The target is a HIRAN domain-containing protein from Cellulomonas.

Target sequence: MDPSSSTRMPGRLVPAGGGHVPVRVRGFIEDAAPARAQRSERGFAVVLARTEHDVVKVVDGATVLGYLPEAWSRVIDFELWSAEQAGEPALARAVLEGARGDRDLFVMLSWGRRRA

Starting nanobody, numbered sequentially along its chain: QVQLVESGGGLVQAGGSLRLSCAASGFTSGISFTAWFRRAPGKEREFVAYIFGDSGYTEYTDSVKGRFTISRDHAKNTVSLQMNSLRPEDTAVYYCAKIVYPGPDTYFYWGQGTRVTVSA

Co-folded model of the target and the binder:
């Protein structure tokens, strides 16, 4: 278990164990990132939420940071539904990477049934 | 054209060491992610370690922490996995996987694998 995954957080970690496949968040601009993301070497928590159109939004508090690609939204849909049925926010680890001022946001997920 | 070539596998006694290398070619420049996965006989492929981004952020599966180290050499465009204190349960085919962002798709490119056998 990665030591960072032992941090107590409200909600359910998706995937359990913290994920190891970076998924680029669509529609993200660096100015939307929370201050804690700038200082975190181990990443930071975001909420994944289902929408009515089978697209998963990536949320920090009241701010929508962006959306997962459609294929990845489908890969994790069951886990998000399950967290929703349990009344738990679905939490994921996210990281910023790239050139300062133009970094992308990545959500760390698991490589599921979908393979290259 | 994109290519990943693993090397460094072999037969080693328990407690020994091996160093795996993954040489990448044909990738565009961008935000790089390289990972090692392994598949033991009769099992599904499992994550071992990755190195990600300009920061070089690393993560390891729990069973290899403290024994394996992932590192990269930008000049040679290679990523290495130093495997120390090897155990029979580390026996597997080890695969390198890589993607560079932004890219044309969200799937990993995979190498052919290199076999590691750890004898008791």
């Amino acid at each position: 278990m990665d030591p960072s995954s032992s941090t107590r957080m409200p909600g359910r970690l998706v995937p359990a164990g913290g994920g190891h496949v970076p998924v680029r968040v669509r529609g993200f601009i660096e100015d939307a990132a929370p201050a804690r993301a700038q200082r975190s070497e181990r990443g930071f928590a975001v909420v994944l939420a289902r929408t009515e159109h089978d697209v998963v939004k990536v949320v920090d508090g009241a701010t929508v940071l962006g959306y997962l690609p459609e294929a990845w939204s489908r890969v994790i849909d069951f886990e998000l539904w399950s967290a929703e049925q349990a009344g738990e926010p679905a939490l994921a680890r996210a990281v910023l990477e790239g050139a300062r001022g133009d970094r992308d946001l990545f959500v760390m997920l698991s490589w599921g049934r979908r393979r290259a | 054209q994109v290519q990943l070539v693993e090397s460094g596998g072999g037969l080693v006694q328990a407690g020994g060491s091996l160093r795996l290398s993954c040489a990448a070619s044909g990738f565009t420049s961008g935000i790089s992610f390289t990972a090692w996965f392994r598949r033991a006989p009769g099992k599904e492929r499992e994550f071992v370690a990755y190195i990600f981004g300009d920061s070089g952020y690393t993560e390891y599966t729990d069973s290899v922490k403290g024994r394996f180290t992932i590192s990269r050499d930008h000049a040679k465009n290679t990523v290495s996995l130093q495997m120390n204190s090897l155990r029979p349960e580390d026996t597997a085919v080890y695969y390198c996987a890589k993607i560079v962002y932004p890219g044309p798709d969200t799937y990993f490119y995979w190498g052919q694998g290199t076999r590691v056998t750890v004898s008791a």

The structures here are computed, so every effect on binding is a prediction rather than a measurement.

## Variant 1

Is F52V+E59H+T106V bad news for binding? Yes, predicted binding is far worse.

In the starting binder's CDR2, F52 rests against the target's P22, V95, E97 and F106, while E59 forms a salt bridge with target R93. T106, in CDR3, only grazes the target. The variant cannot be placed reliably, so lost packing and charge pairing are only suspected causes. The starting design stays.

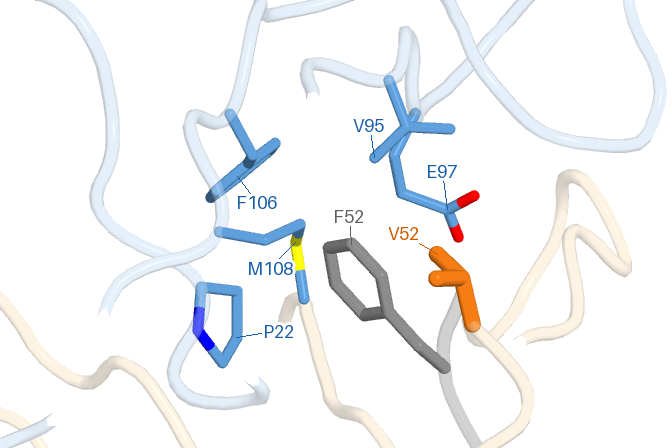
F52V, with the old side chain gray, the new one orange, and target P22, V95, E97, F106 and M108 blue. In every panel, a dashed line is a polar contact in that particular model; the description keeps to bonds found in a majority of the models.

## Variant 2

Does D54S+F108Y leave binding better or worse than in the best design so far? Better, by prediction.

In CDR2, S54 keeps the backbone hydrogen bond to target E97 and adds one through its side chain. In CDR3, Y108 keeps phenylalanine's contact with target W111 but loses V21. Removing a negative charge beside a glutamate may help, though neither mutation is tested alone. Both are carried forward.

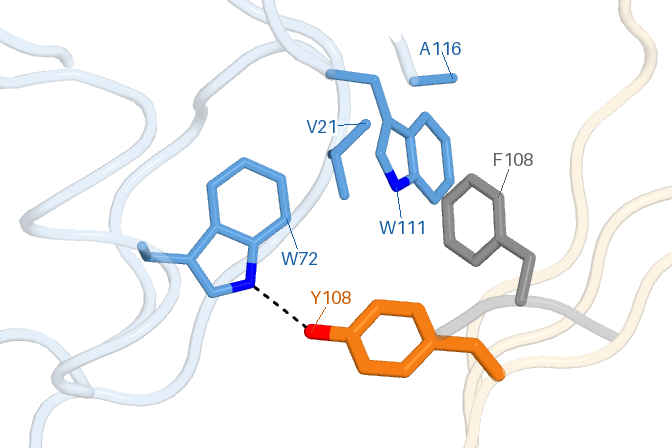
F108Y beside target V21, W72, W111 and A116.

## Variant 3

Would F33H+Y50S+F52I hurt how the binder sticks? Yes, it is predicted to hurt badly.

The binder's F33, in CDR1, and Y50 and F52, in CDR2, together cover target H20, P22, V95, E97, F106 and M108. Smaller or more polar replacements plausibly leave this surface poorly covered, but no trustworthy complex emerges to show it. None is kept.

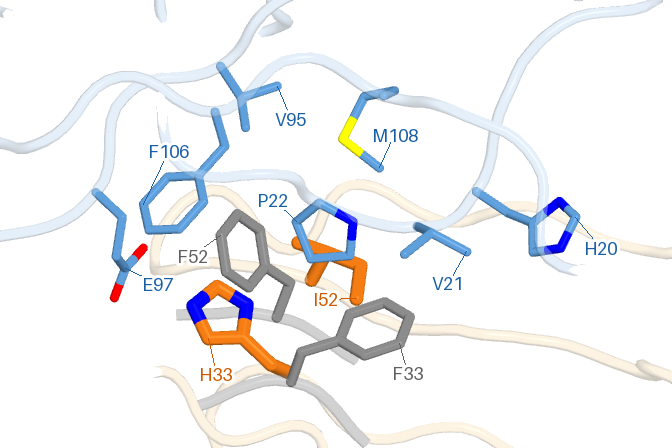
F52I and F33H with target H20, P22, V95, E97, F106 and M108.

## Variant 4

May I ask whether Y101W is bad news for binding? No, the prediction is good news.

Tyrosine at this CDR3 position touches target F106 and hydrogen-bonds to the backbone of P22. Tryptophan gives up that bond but lies against target P22, R24 and F106. Its broader ring probably suits the proline, arginine and aromatic faces gathered here. W101 is carried forward.

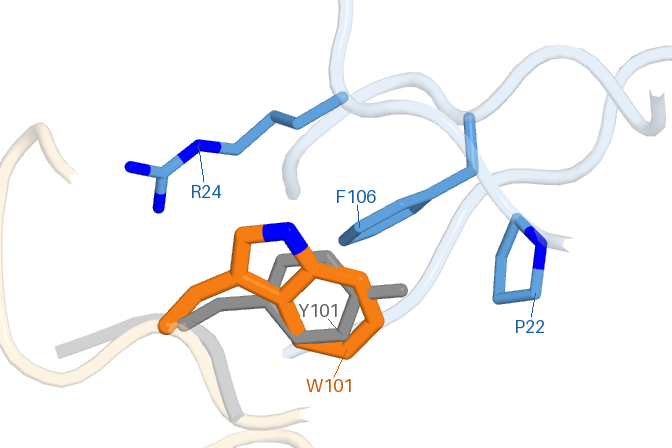
Y101W beside target P22, R24 and F106.

## Variant 5

Is binding better or worse with I31G+S55N+Y108R? Far worse, in the model.

Beforehand, I31 in CDR1 contacts target E97, G98, D104 and F106, S55 in CDR2 hydrogen-bonds to target E97, and Y108 meets target W111 and, in this model, hydrogen-bonds to W72. Glycine removes a packing side chain, asparagine lengthens a small polar one, and arginine trades a ring for a charge. With no dependable placement, the cause remains open, and all are discarded.

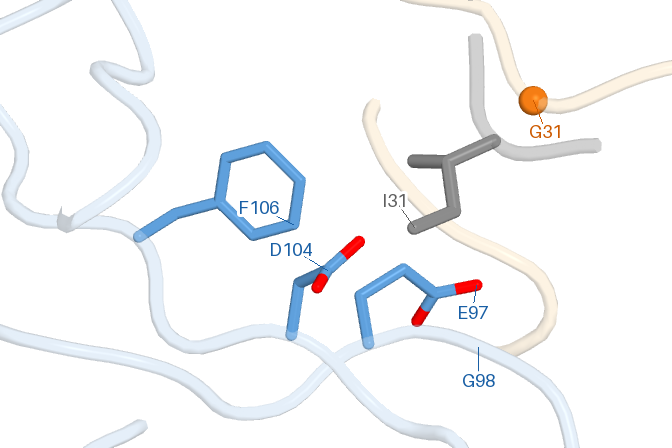
I31G near target E97, G98, D104 and F106.

## Variant 6

Would S55K hurt the binder's hold? Yes, a large loss is predicted.

Lysine might seem a natural partner for target E97, yet it only brushes E97 and Q38, and serine's hydrogen bond disappears. Neighboring contacts shift too: binder F52 loses target E97, and binder I31 loses target G98. A short, well-placed hydroxyl appears to matter more than opposite charge. S55 stays.

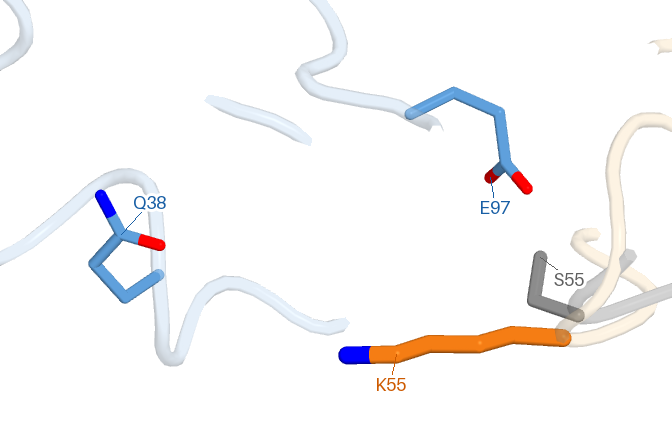
S55K with target Q38 and E97.

## Variant 7

Is F52N bad news for binding? Yes, the prediction is very bad news.

Replacing the CDR2 ring that covers target P22, V95, E97 and F106 is enough to leave the binder without a credible bound position. A small polar amide is presumably a poor match for this largely nonpolar patch. F52 stays.

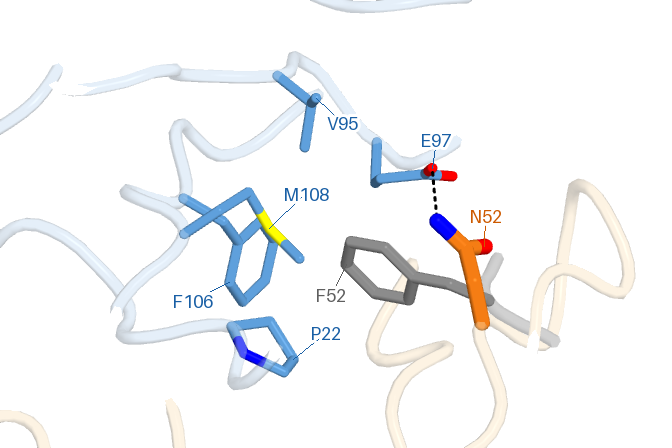
F52N among target P22, V95, E97, F106 and M108.

## Variant 8

Does Y50E+W101E bind better or worse than the best design so far? Far worse, as computed.

Binder Y50 lies against target H20 and M108, and binder W101 against target P22, R24 and F106. Glutamates offer less packing surface and are costly to bury, which could explain why no convincing complex appears. Their separate effects are unresolved, and both rings stay.

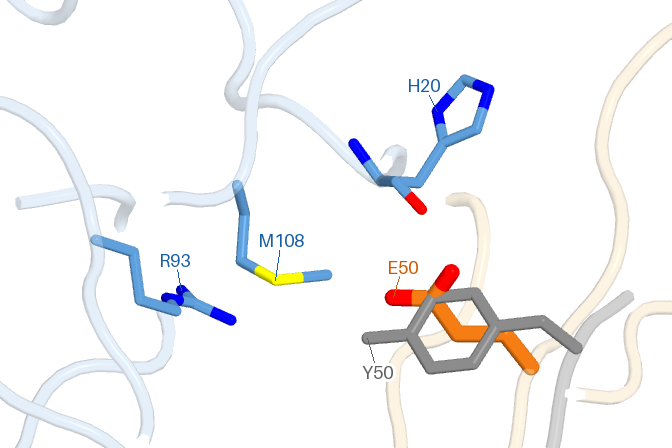
Y50E near target H20, R93 and M108.

## Variant 9

Would Y57L+P104T hurt how the binder sticks? No, it is actually expected to help.

In CDR2, L57 keeps tyrosine's contact with target R42 and adds V95, a suitable nonpolar partner. In CDR3, T104 loses proline's backbone hydrogen bond to target R24, but the backbone of binder D105 gains one. Either better packing or a loop adjustment could be responsible. Both mutations are carried forward.

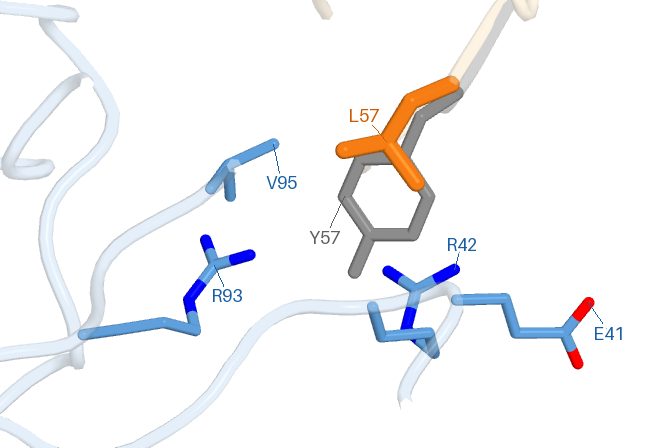
Y57L with target E41, R42, R93 and V95.

## Variant 10

May I ask whether I31W+S55N+Y108M is bad news? Yes, predicted binding falls sharply.

Binder W31 gains a hydrogen bond to target D104 but loses isoleucine's contact with F106. N55 gives up the bond to target E97, and M108 the bond to target W72, though it still meets W111. The loss at position 55 echoes S55K, but the blame cannot be divided. None is kept.

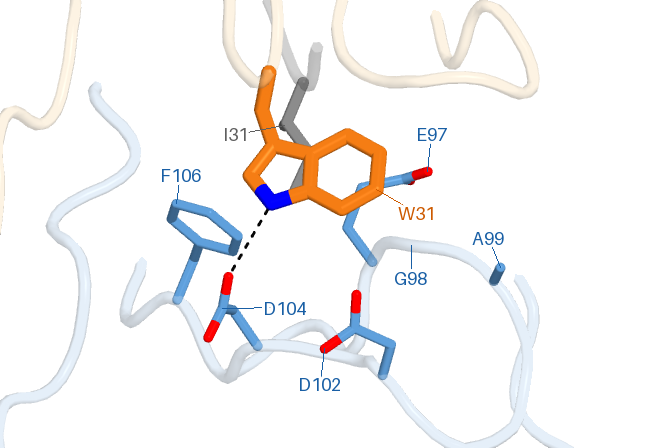
I31W beside target E97, G98, D104 and F106.

## Variant 11

Does S54D+W101L leave binding better or worse? Much worse, by prediction.

Binder D54 keeps the backbone bond to target E97 but returns a negative charge to its vicinity. L101 touches target F106 and makes a backbone hydrogen bond with R24, yet lacks tryptophan's packing against P22 and R24. Binder D105 also loses its bond to target R24. Either mutation may contribute, and both are dropped.

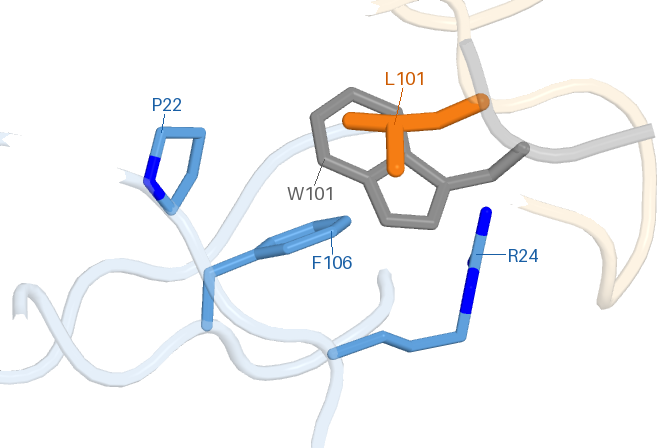
W101L with target P22, R24 and F106.

## Variant 12

Would W101E+G103Y hurt the binder's hold? Yes, it is predicted to hurt greatly.

In CDR3, E101 forms a salt bridge with target R24 in place of tryptophan's broad packing. Y103 loses glycine's backbone bond to that arginine and finds no lasting contact. The new charge pair apparently cannot repay the combined losses, so neither mutation is kept.

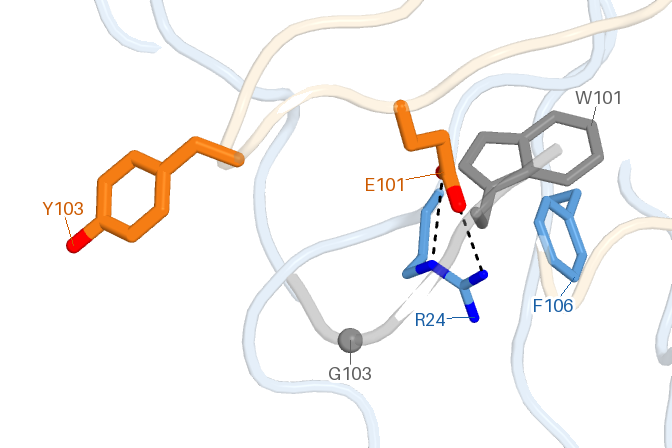
W101E and G103Y near target R24 and F106, with the old binder overlaid on the new pose.

## Variant 13

Is W101L alone bad news for binding? Yes, modeled binding is far worse.

Leucine retains target F106 but loses P22 and R24. Elsewhere, the binder's framework F37 loses target W111, and binder T58 and D105 lose backbone bonds to target R42 and R24. Being hydrophobic seems insufficient here without a broad, flat ring. W101 stays.

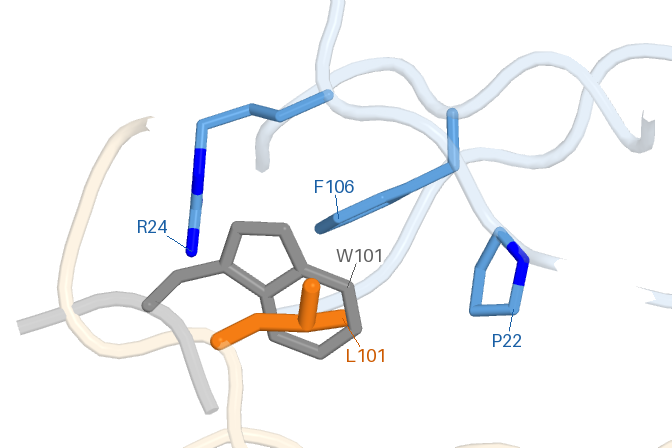
W101L beside target P22, R24 and F106.

## Variant 14

Does W101F bind better or worse than the best design so far? Worse, in the prediction, though less severely than W101L.

Phenylalanine still lies against target P22 and F106, but meets R24 through a backbone hydrogen bond instead of packing. Other bonds shift, with binder S54 gaining one to target E97 and S55 losing its own. The smaller ring seems only a partial substitute, and W101 stays.

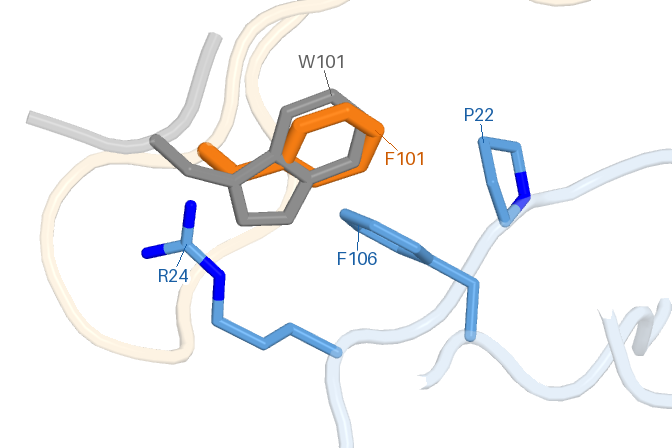
W101F with target P22, R24 and F106.

## Variant 15

Would F33Y+S54M+T104I hurt how the binder sticks? No, it is predicted to help.

In CDR1, Y33 keeps target P22, adds contact with H20 and hydrogen-bonds to the H20 backbone, which phenylalanine's ring cannot do. M54 retains the backbone bond to target E97 while its longer side chain reaches G98 and A99. I104 makes a backbone bond to target R24, which threonine only skimmed. Binder I99 loses target P22. Any of the gains could matter, and all three mutations are carried forward.

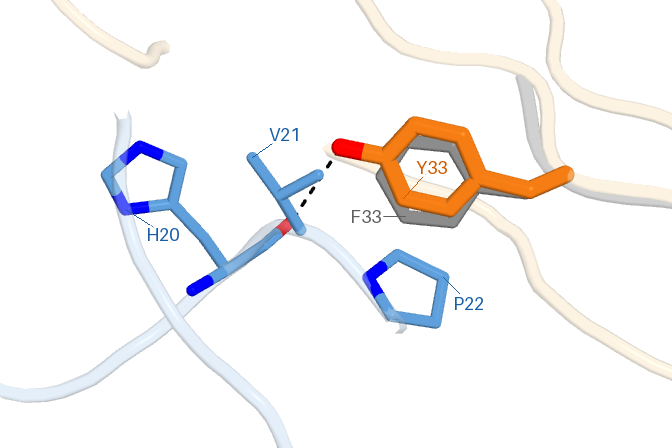
F33Y beside target H20, V21 and P22.

## Variant 16

Is Y33F+W101L bad news for binding? Yes, a large drop is predicted.

Binder F33 loses tyrosine's hydrogen bond and packing with target H20. L101 reaches target P22 and F106 but not R24, and binder I104 and D105 lose their backbone bonds to that arginine. Because W101L alone is already very damaging, the hydroxyl's worth remains unknown. Neither mutation is kept.

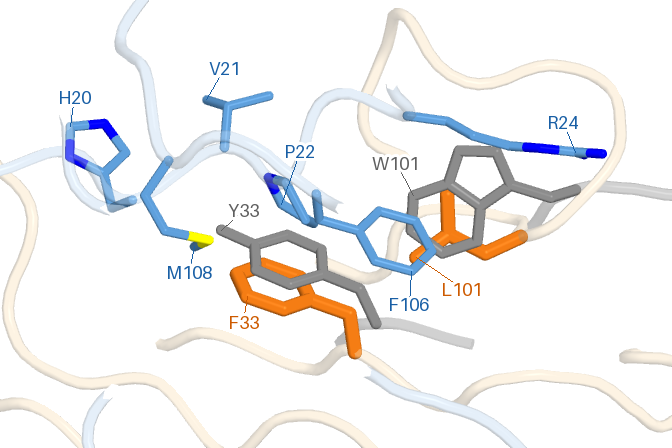
W101L and Y33F with target H20, P22, R24, F106 and M108.

## What the target wants

Variant 15 is the best overall and is predicted to bind far better than the start, from which it differs by F33Y+D54M+Y57L+Y101W+P104I+F108Y.

Final sequence: QVQLVESGGGLVQAGGSLRLSCAASGFTSGISYTAWFRRAPGKEREFVAYIFGMSGLTEYTDSVKGRFTISRDHAKNTVSLQMNSLRPEDTAVYYCAKIVWPGIDTYYYWGQGTRVTVSA

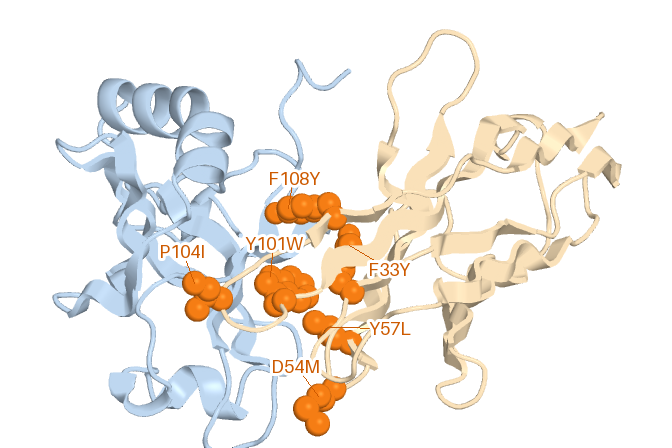
The final complex, with the target pale blue, the binder pale orange and side chains that differ from the start as orange spheres.

The predictions favor aromatic rings over target P22 and F106: phenylalanine at binder position 52, and tryptophan at 101, where it also covers target R24. They favor serine at binder position 55, hydrogen-bonded to target E97. Single mutations support each of these choices.

Other preferences rest on combined mutations and are less certain. They include binder Y33 and Y50 against target H20, Y108 against target W72 and W111, and E59 paired with target R93. Nonpolar binder side chains fit at 31 and 54, near target G98, and at 57, along target R42. The backbone of binder residues 103 to 105 holds target R24.

The predictions disfavor shrinking the central rings, or trading a well-fitted side chain for a charged one merely because the target has an opposite charge nearby.